# Edits to a minibinder against a clostridial AAA domain-containing protein

The target was an AAA domain-containing protein from Clostridia.

Target sequence: MKKNLKIAVVGNCAAGKTTLVKGLNERGYLKAYNVPQEHSVVKKLWQRYNPDILIYLQCSLEVAKRRRPTISWGEERLIQQRSKLEDAFLNKDIFIDTDNLSIEEVLEIAIKGIERIDKNDNS

Starting binder sequence: PSPEERAEAAREIALIQIELLKEREDDPDYDAMMAFYRLFFSEEELAELIRMAREKQERGEPFTPEEIAIMEEIGVQSQERAAQQ

Backbone model:
């Protein structure tokens, strides 16, 4: 397992980015970071990290509000976030819709995707 | 655009991102977002950029030439660190 892999994690608010990064760090992926692309006026902010792997997490507004009950914004704000995420969506290596997944399931899907990509690069 | 023009744009963009991040201080993800920015800026540079962004927000005016010069110096130092990743 290559612990030096640079991993950028992006996604809309409440999609699970911080939790995934923490789980990846605990598994030895110490160069995984939450890149705040959903708030960025820079279309390609994630590229400044020069990641080896781009992971895109997504959740619906309904799930976002359940995870963060203090959210007062609606679909317009989510659409704005996804517009800022458009370049990352087009260039993602791993996509996870987290709506119906536990924290552990998201982490395992991410790790399987990372290992698949790393194996192919070594082939 | 020249390498200097790209570096200047990157510094200005980084400051705009830090300004936006300041508005999200009560976001549960704030500390994780700051960990990303610490890849490019020292603690002192981040503190200065955040202070400047808060002052701009309070004034509601463009950055002054002196403030731009400070941001450019910080951006140049940050670019040197980023090249050593």
């Amino acid at each position: 397992m290559k612990k030096n892999l640079k991993i950028a994690v992006v996604g809309n608010c409440a999609a699970g980015k911080t939790t995934l990064v923490k789980g990846l760090n605990e598994r030895g992926y110490l160069k995984a970071y939450n890149v705040p692309q959903e708030h960025s006026v820079v279309k390609k902010l994630w590229q400044r990290y020069n990641p080896d792997i781009l992971i895109y997490l997504q959740c619906s507004l309904e799930v976002a509000k359940r995870r963060r009950p203090t959210i007062s914004w609606g679909e317009e704000r989510l659409i704005q976030q996804r517009s800022k995420l458009e370049d990352a969506f087009l260039n993602k290596d791993i996509f996870i819709d987290t709506d119906n997944l536990s924290i552990e399931e998201v982490l395992e899907i991410a790790i399987k995707g990372i290992e698949r990509i790393d194996k192919n690069d070594n082939s | 655009p020249s390498p200097e023009e790209r570096a200047e744009a990157a510094r200005e963009i980084a400051l705009i991102q830090i300004e936006l991040l300041k508005e999200r201080e009560d976001d549960p993800d704030y500390d994780a977002m700051m960990a990303f920015y610490r890849l490019f800026f020292s603690e002192e540079e981040l503190a200065e950029l955040i202070r400047m962004a808060r002052e701009k927000q309070e004034r509601g005016e463009p950055f002054t030439p002196e403030e731009i010069a400070i941001m450019e110096e910080i951006g140049v130092q940050s670019q040197e660190r980023a090249a050593q990743q």

All structures and outcomes here were computed predictions, not measurements.

## L20Q

The predicted change in binding for L20Q was negligible. In helix 1, the leucine had only grazed target H39, and glutamine made no lasting contact, so there was probably little to lose. The starting design remained the parent sequence.

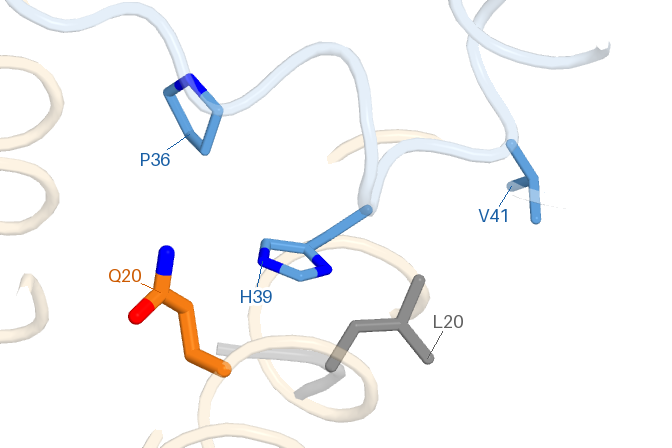
L20Q beside target P36, H39 and V41, with the old side chain gray, the new one orange and target residues blue. Throughout, dashed lines are the polar contacts of just the one model drawn; the text follows the consensus of the predictions, so the two can differ.

## F40Y

Following F40Y, the modelled complex showed impaired binding. In helix 2, phenylalanine had rested against target R48, whereas tyrosine hydrogen-bonded to that residue's backbone. The polar contact apparently did not make up for the nonpolar packing, and the edit was dropped.

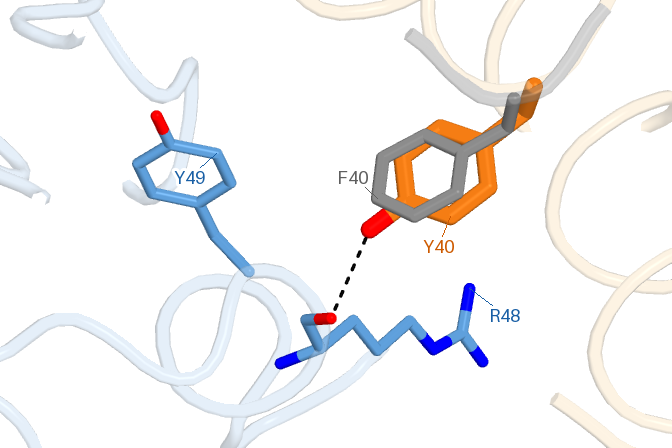
F40Y beside target R48 and Y49.

## F36I

For the F36I mutant, binding was predicted to be far weaker than the parent sequence's. This helix 2 ring had nestled among target V35, P36, L45 and Y49. With isoleucine, the binder could not be placed reliably, suggesting that a smaller, branched side chain could not fill that hydrophobic patch.

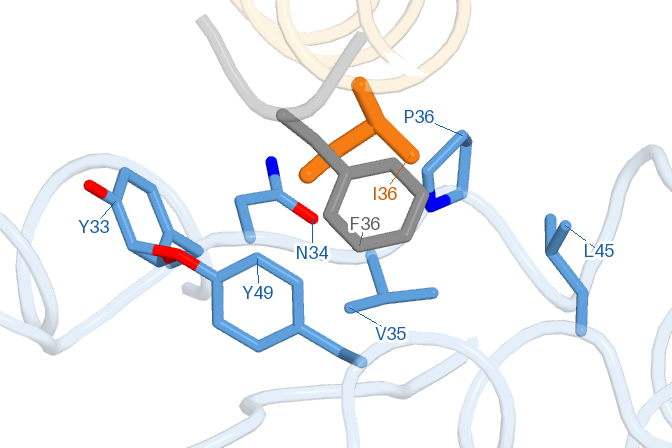
F36I among target V35, P36, L45 and Y49.

## M33T, F36L and F40S

The computed change for M33T, F36L and F40S together was a large decrease in binding. These helix 2 edits shrank side chains that had covered target V35, P36, L45, R48 and Y49, and no dependable binding mode emerged. Lost hydrophobic surface was the likely cause, though no edit was isolated.

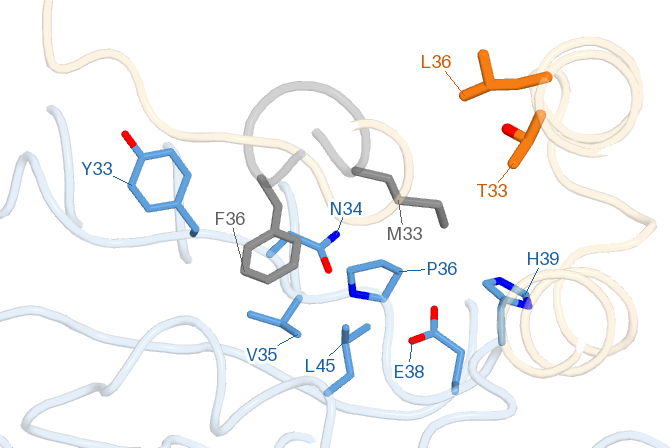
F36L and M33T, overlaid on the earlier design's pose, near target V35, P36 and L45.

## A10E and D29Q

Following A10E and D29Q, predicted binding was impaired. Binder A10, in helix 1, had no stable partner, but loop residue D29 had formed salt bridges with target K17 and R68 and a hydrogen bond to T18. Losing that charge was a plausible cause, although the mutant's placement was uncertain.

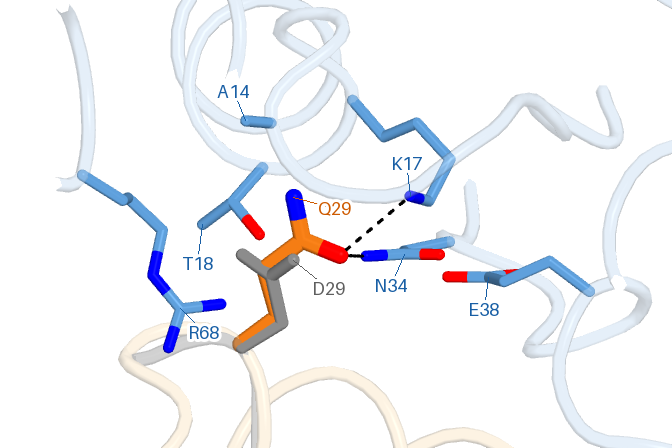
D29Q near target K17, T18, E38 and R68.

## D27I, D29G and F40M

For the D27I, D29G and F40M mutant, modelled binding was weaker than the parent sequence's. The loop lost the aspartates that had paired with target R68, and helix 2 lost the ring against target R48. Either loss could have mattered, and no trustworthy pose was found.

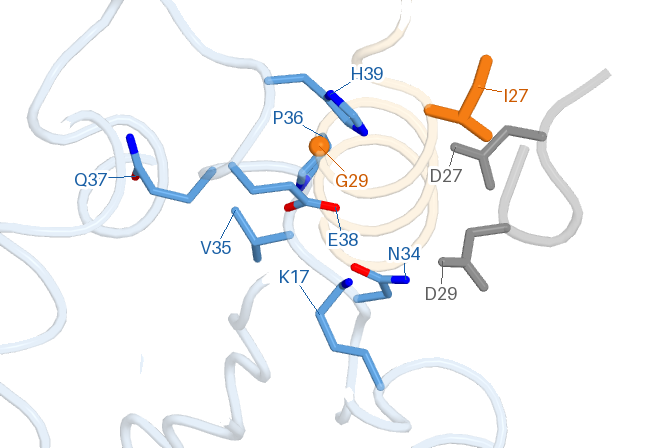
D29G and D27I, overlaid on the earlier design's pose, with target K17, N34 and E38.

## E23L and M33H

The predicted change for E23L with M33H was an increase in binding. Neither residue at helix 1 position 23 held a contact, and histidine in helix 2 lay against target P36 as methionine had. The binder shifted, however: its E12 gained a salt bridge with target R48 and its L15 reached target V41 and V42, while its D27 and A32 left target R68 and T18, respectively. The benefit may have come from this repositioning. The double mutant became the parent sequence.

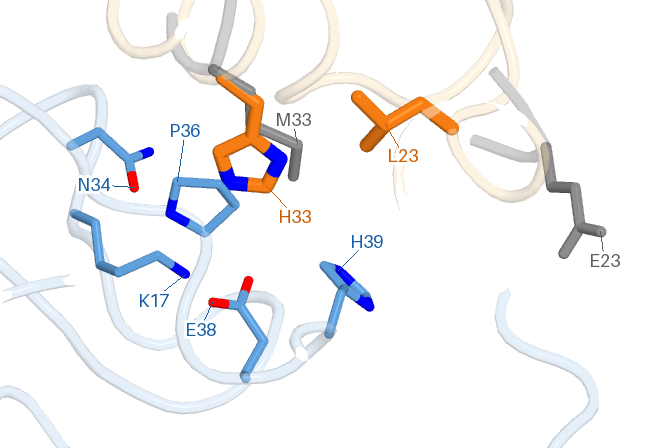
M33H and E23L near target N34, P36 and H39.

## F36L and S78W

Following F36L and S78W, the modelled complex showed severely impaired binding and no reliable arrangement. Binder F36 had contacted target V35, P36 and L45, while S78, in helix 4, had hydrogen-bonded to target R48. The result fitted a need for the ring at position 36, but the bulky tryptophan may also have contributed.

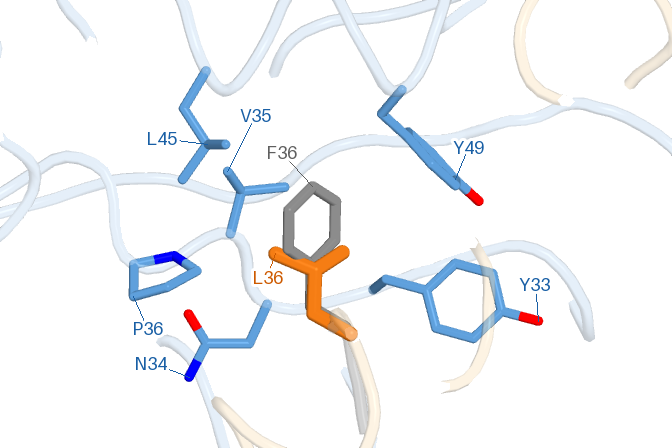
F36L among target V35, P36, L45 and Y49.

## Q85E

For the Q85E mutant, computed binding was far weaker than the parent sequence's. The binder's last residue exchanged packing against target Y49 for a salt bridge with target K6. That exchange did not readily explain so large a loss.

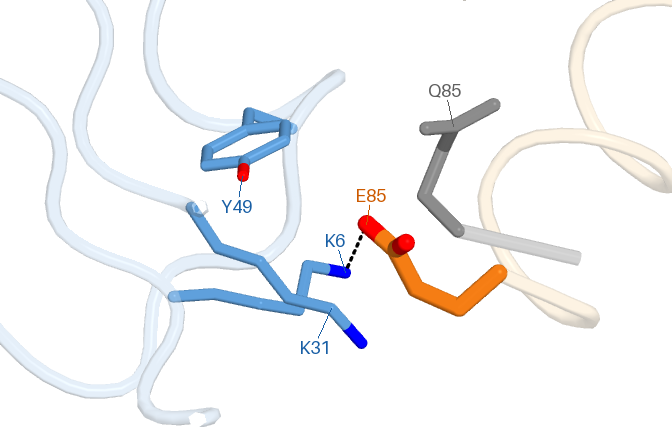
Q85E near target K6, K31 and Y49.

## Q77R

The predicted effect of Q77R was an increase in binding. Neither side chain at this helix 4 position steadily touched the target. Elsewhere, binder D29 no longer sat close to the like-charged target E38, which may have eased repulsion, but no direct contact explained the gain. Q77R joined the parent sequence.

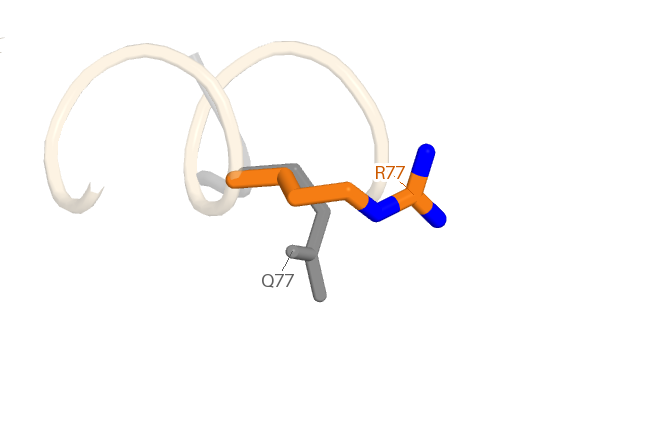
Q77R, with no target residue close enough to draw.

## L15F, D29H and H33N

Following L15F, D29H and H33N, modelled binding was impaired. Binder position 15 still touched target V41 and V42, and asparagine at 33 stayed against target P36 while hydrogen-bonding to N34. Histidine at 29 hydrogen-bonded to target T18 and R68 but lacked the salt bridge, a possible source of the loss.

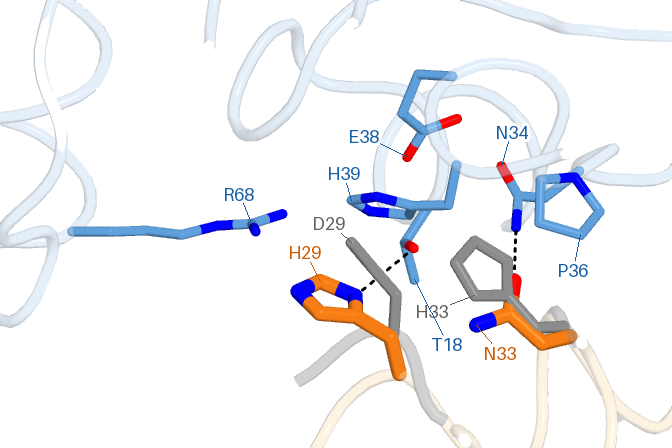
D29H and H33N near target T18, N34, P36 and R68.

## D29Q

For D29Q alone, binding was predicted to be weaker than the parent sequence's. Glutamine kept the hydrogen bond to target T18 but merely leaned against target R68, where aspartate had formed a salt bridge. This pointed to the negative charge, which every edit at this loop position had removed.

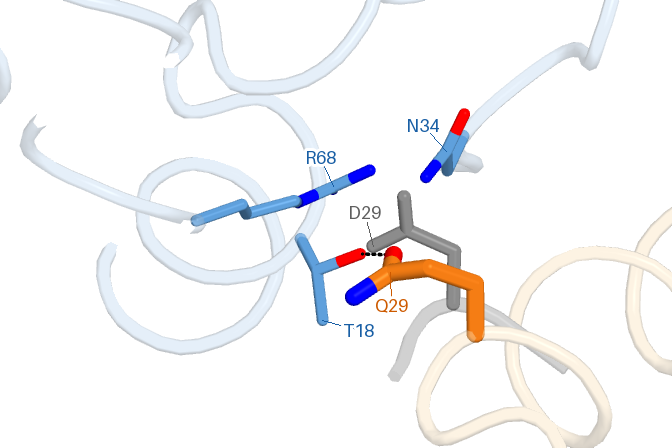
D29Q beside target T18, N34 and R68.

## L15F and F40W

The computed change for L15F with F40W was a large decrease in binding. Both larger side chains kept their target partners, V41 and V42 for position 15 and R48 and Y49 for position 40, but binder Q85 lost touch with target Y49. Crowding was possible, though the contacts left the size of the loss unexplained.

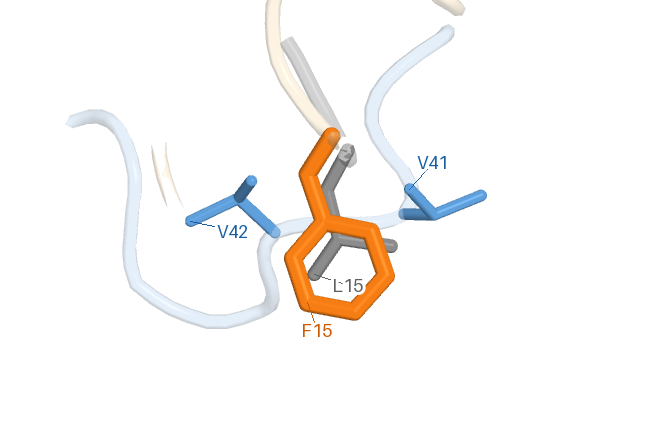
L15F beside target V41 and V42.

## Q17A, E19D and R81L

Following Q17A, E19D and R81L, the modelled complex showed improved binding. In helix 1, E19 had simply rested on target S40; the shorter aspartate added hydrogen bonds to S40 and the backbone of target V41. Binder positions 17 and 81 had no stable contacts before or after. Elsewhere, binder L23 settled against target P36 and H39, and binder H33 hydrogen-bonded to target N34, although binder A32 and Q85 lost contacts. The new interactions plausibly helped, but no edit could be credited alone. All three entered the parent sequence.

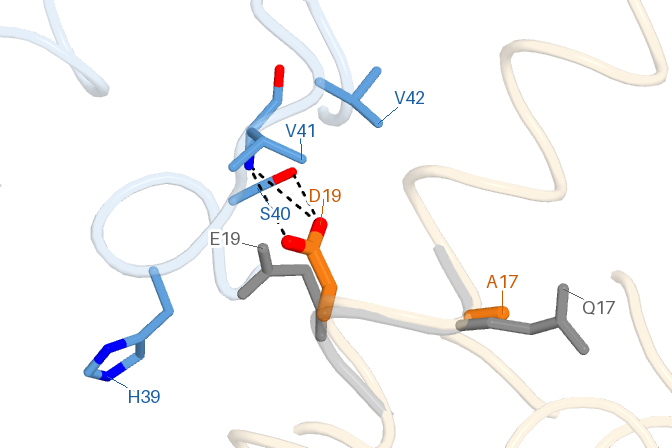
E19D and Q17A near target H39, S40, V41 and V42.

## L23I

For the L23I mutant, predicted binding was on par with the parent sequence's. Isoleucine gave up leucine's contacts with target P36 and H39, and binder A32 replaced H33 against target N34. Those contacts therefore seemed dispensable or compensated. Leucine was retained.

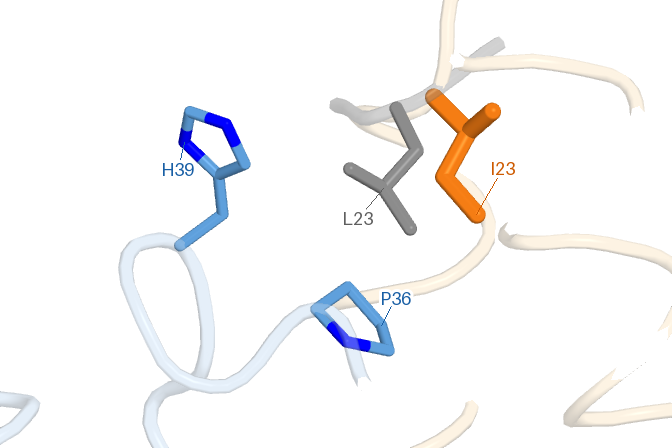
L23I beside target P36 and H39.

## L15F, P28S and F40R

The predicted change for L15F, P28S and F40R was a steep decrease in binding. Position 15 kept target V41 but lost V42, and the loop serine hydrogen-bonded to target R68, which proline had only brushed. Arginine at 40 replaced packing against target R48 and Y49 with a positive charge beside R48, and binder S78 lost its hydrogen bond there. Repulsion was a likely contributor, though not tested separately.

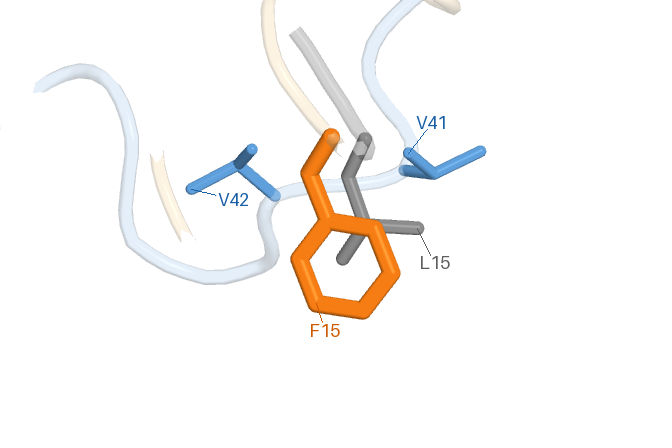
L15F near target V41 and V42.

## L15W and A35V

Following L15W and A35V, modelled binding was about unchanged. Tryptophan still lay against target V41 and V42, and valine, in helix 2, kept alanine's contact with target Y33. This tolerance hinted that the L15F mutants had suffered mainly from their other edits. Neither edit was kept.

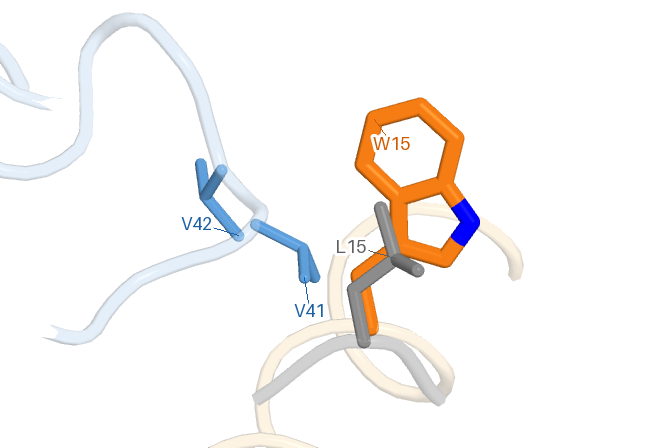
L15W beside target V41 and V42.

## A9L

For the A9L mutant, computed binding roughly matched the parent sequence's. Neither residue at this helix 1 position engaged the target steadily, so the added bulk probably had nothing to act on. The edit was not carried forward.

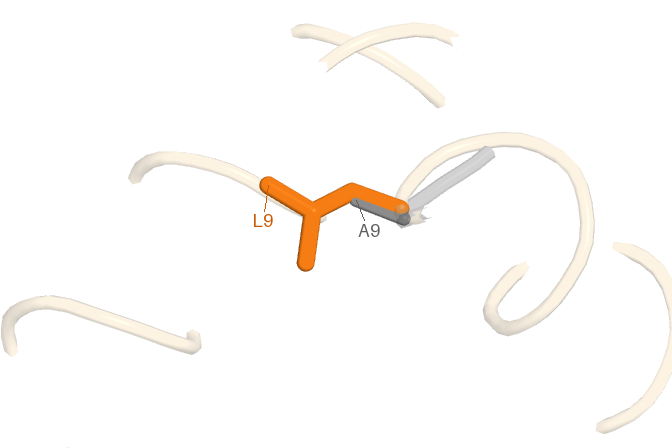
A9L, with no target residue near enough to draw.

## The final design and what the predictions favored

The best design carried Q17A, E19D, E23L, M33H, Q77R and R81L. Its interface was modelled with confidence, and its predicted binding was far better than the starting design's.

Final binder sequence: PSPEERAEAAREIALIAIDLLKLREDDPDYDAHMAFYRLFFSEEELAELIRMAREKQERGEPFTPEEIAIMEEIGVRSQELAAQQ

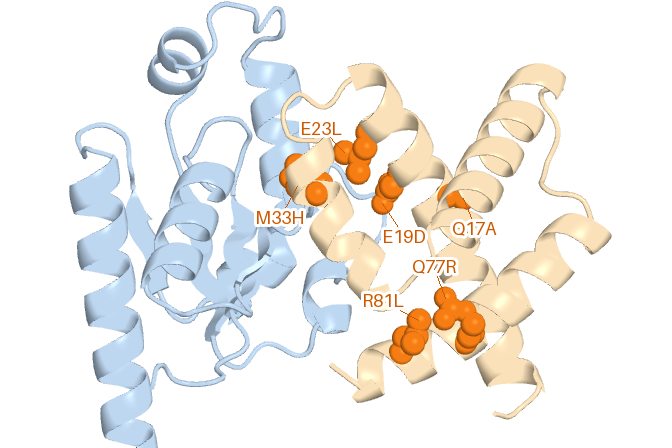
The whole final complex, with the target pale blue, the binder pale orange and side chains that differ from the start as orange spheres.

The predictions favored a largely hydrophobic helix 2 face, with phenylalanine at binder position 36 against target V35, P36, L45 and Y49, and another at 40 against target R48 and Y49. Binder H33, A35, Y37 and L39 completed that face. In the loop, they favored aspartate at 29, paired with target R68 and T18. In helix 1, the best arrangement placed E12 by target R48, a hydrophobic residue at 15 on target V41 and V42, and a short hydrogen-bond acceptor at 19 by target S40. In helix 4, arginine was preferred at 77 despite having no steady contact.

The predictions argued against smaller aliphatic residues at binder position 36, neutralizing 29, and glutamate at 85. Every mutant that replaced F40 also fared worse, although only tyrosine was tested alone. A new hydrogen bond or salt bridge was no guarantee of stronger predicted binding when it displaced existing packing.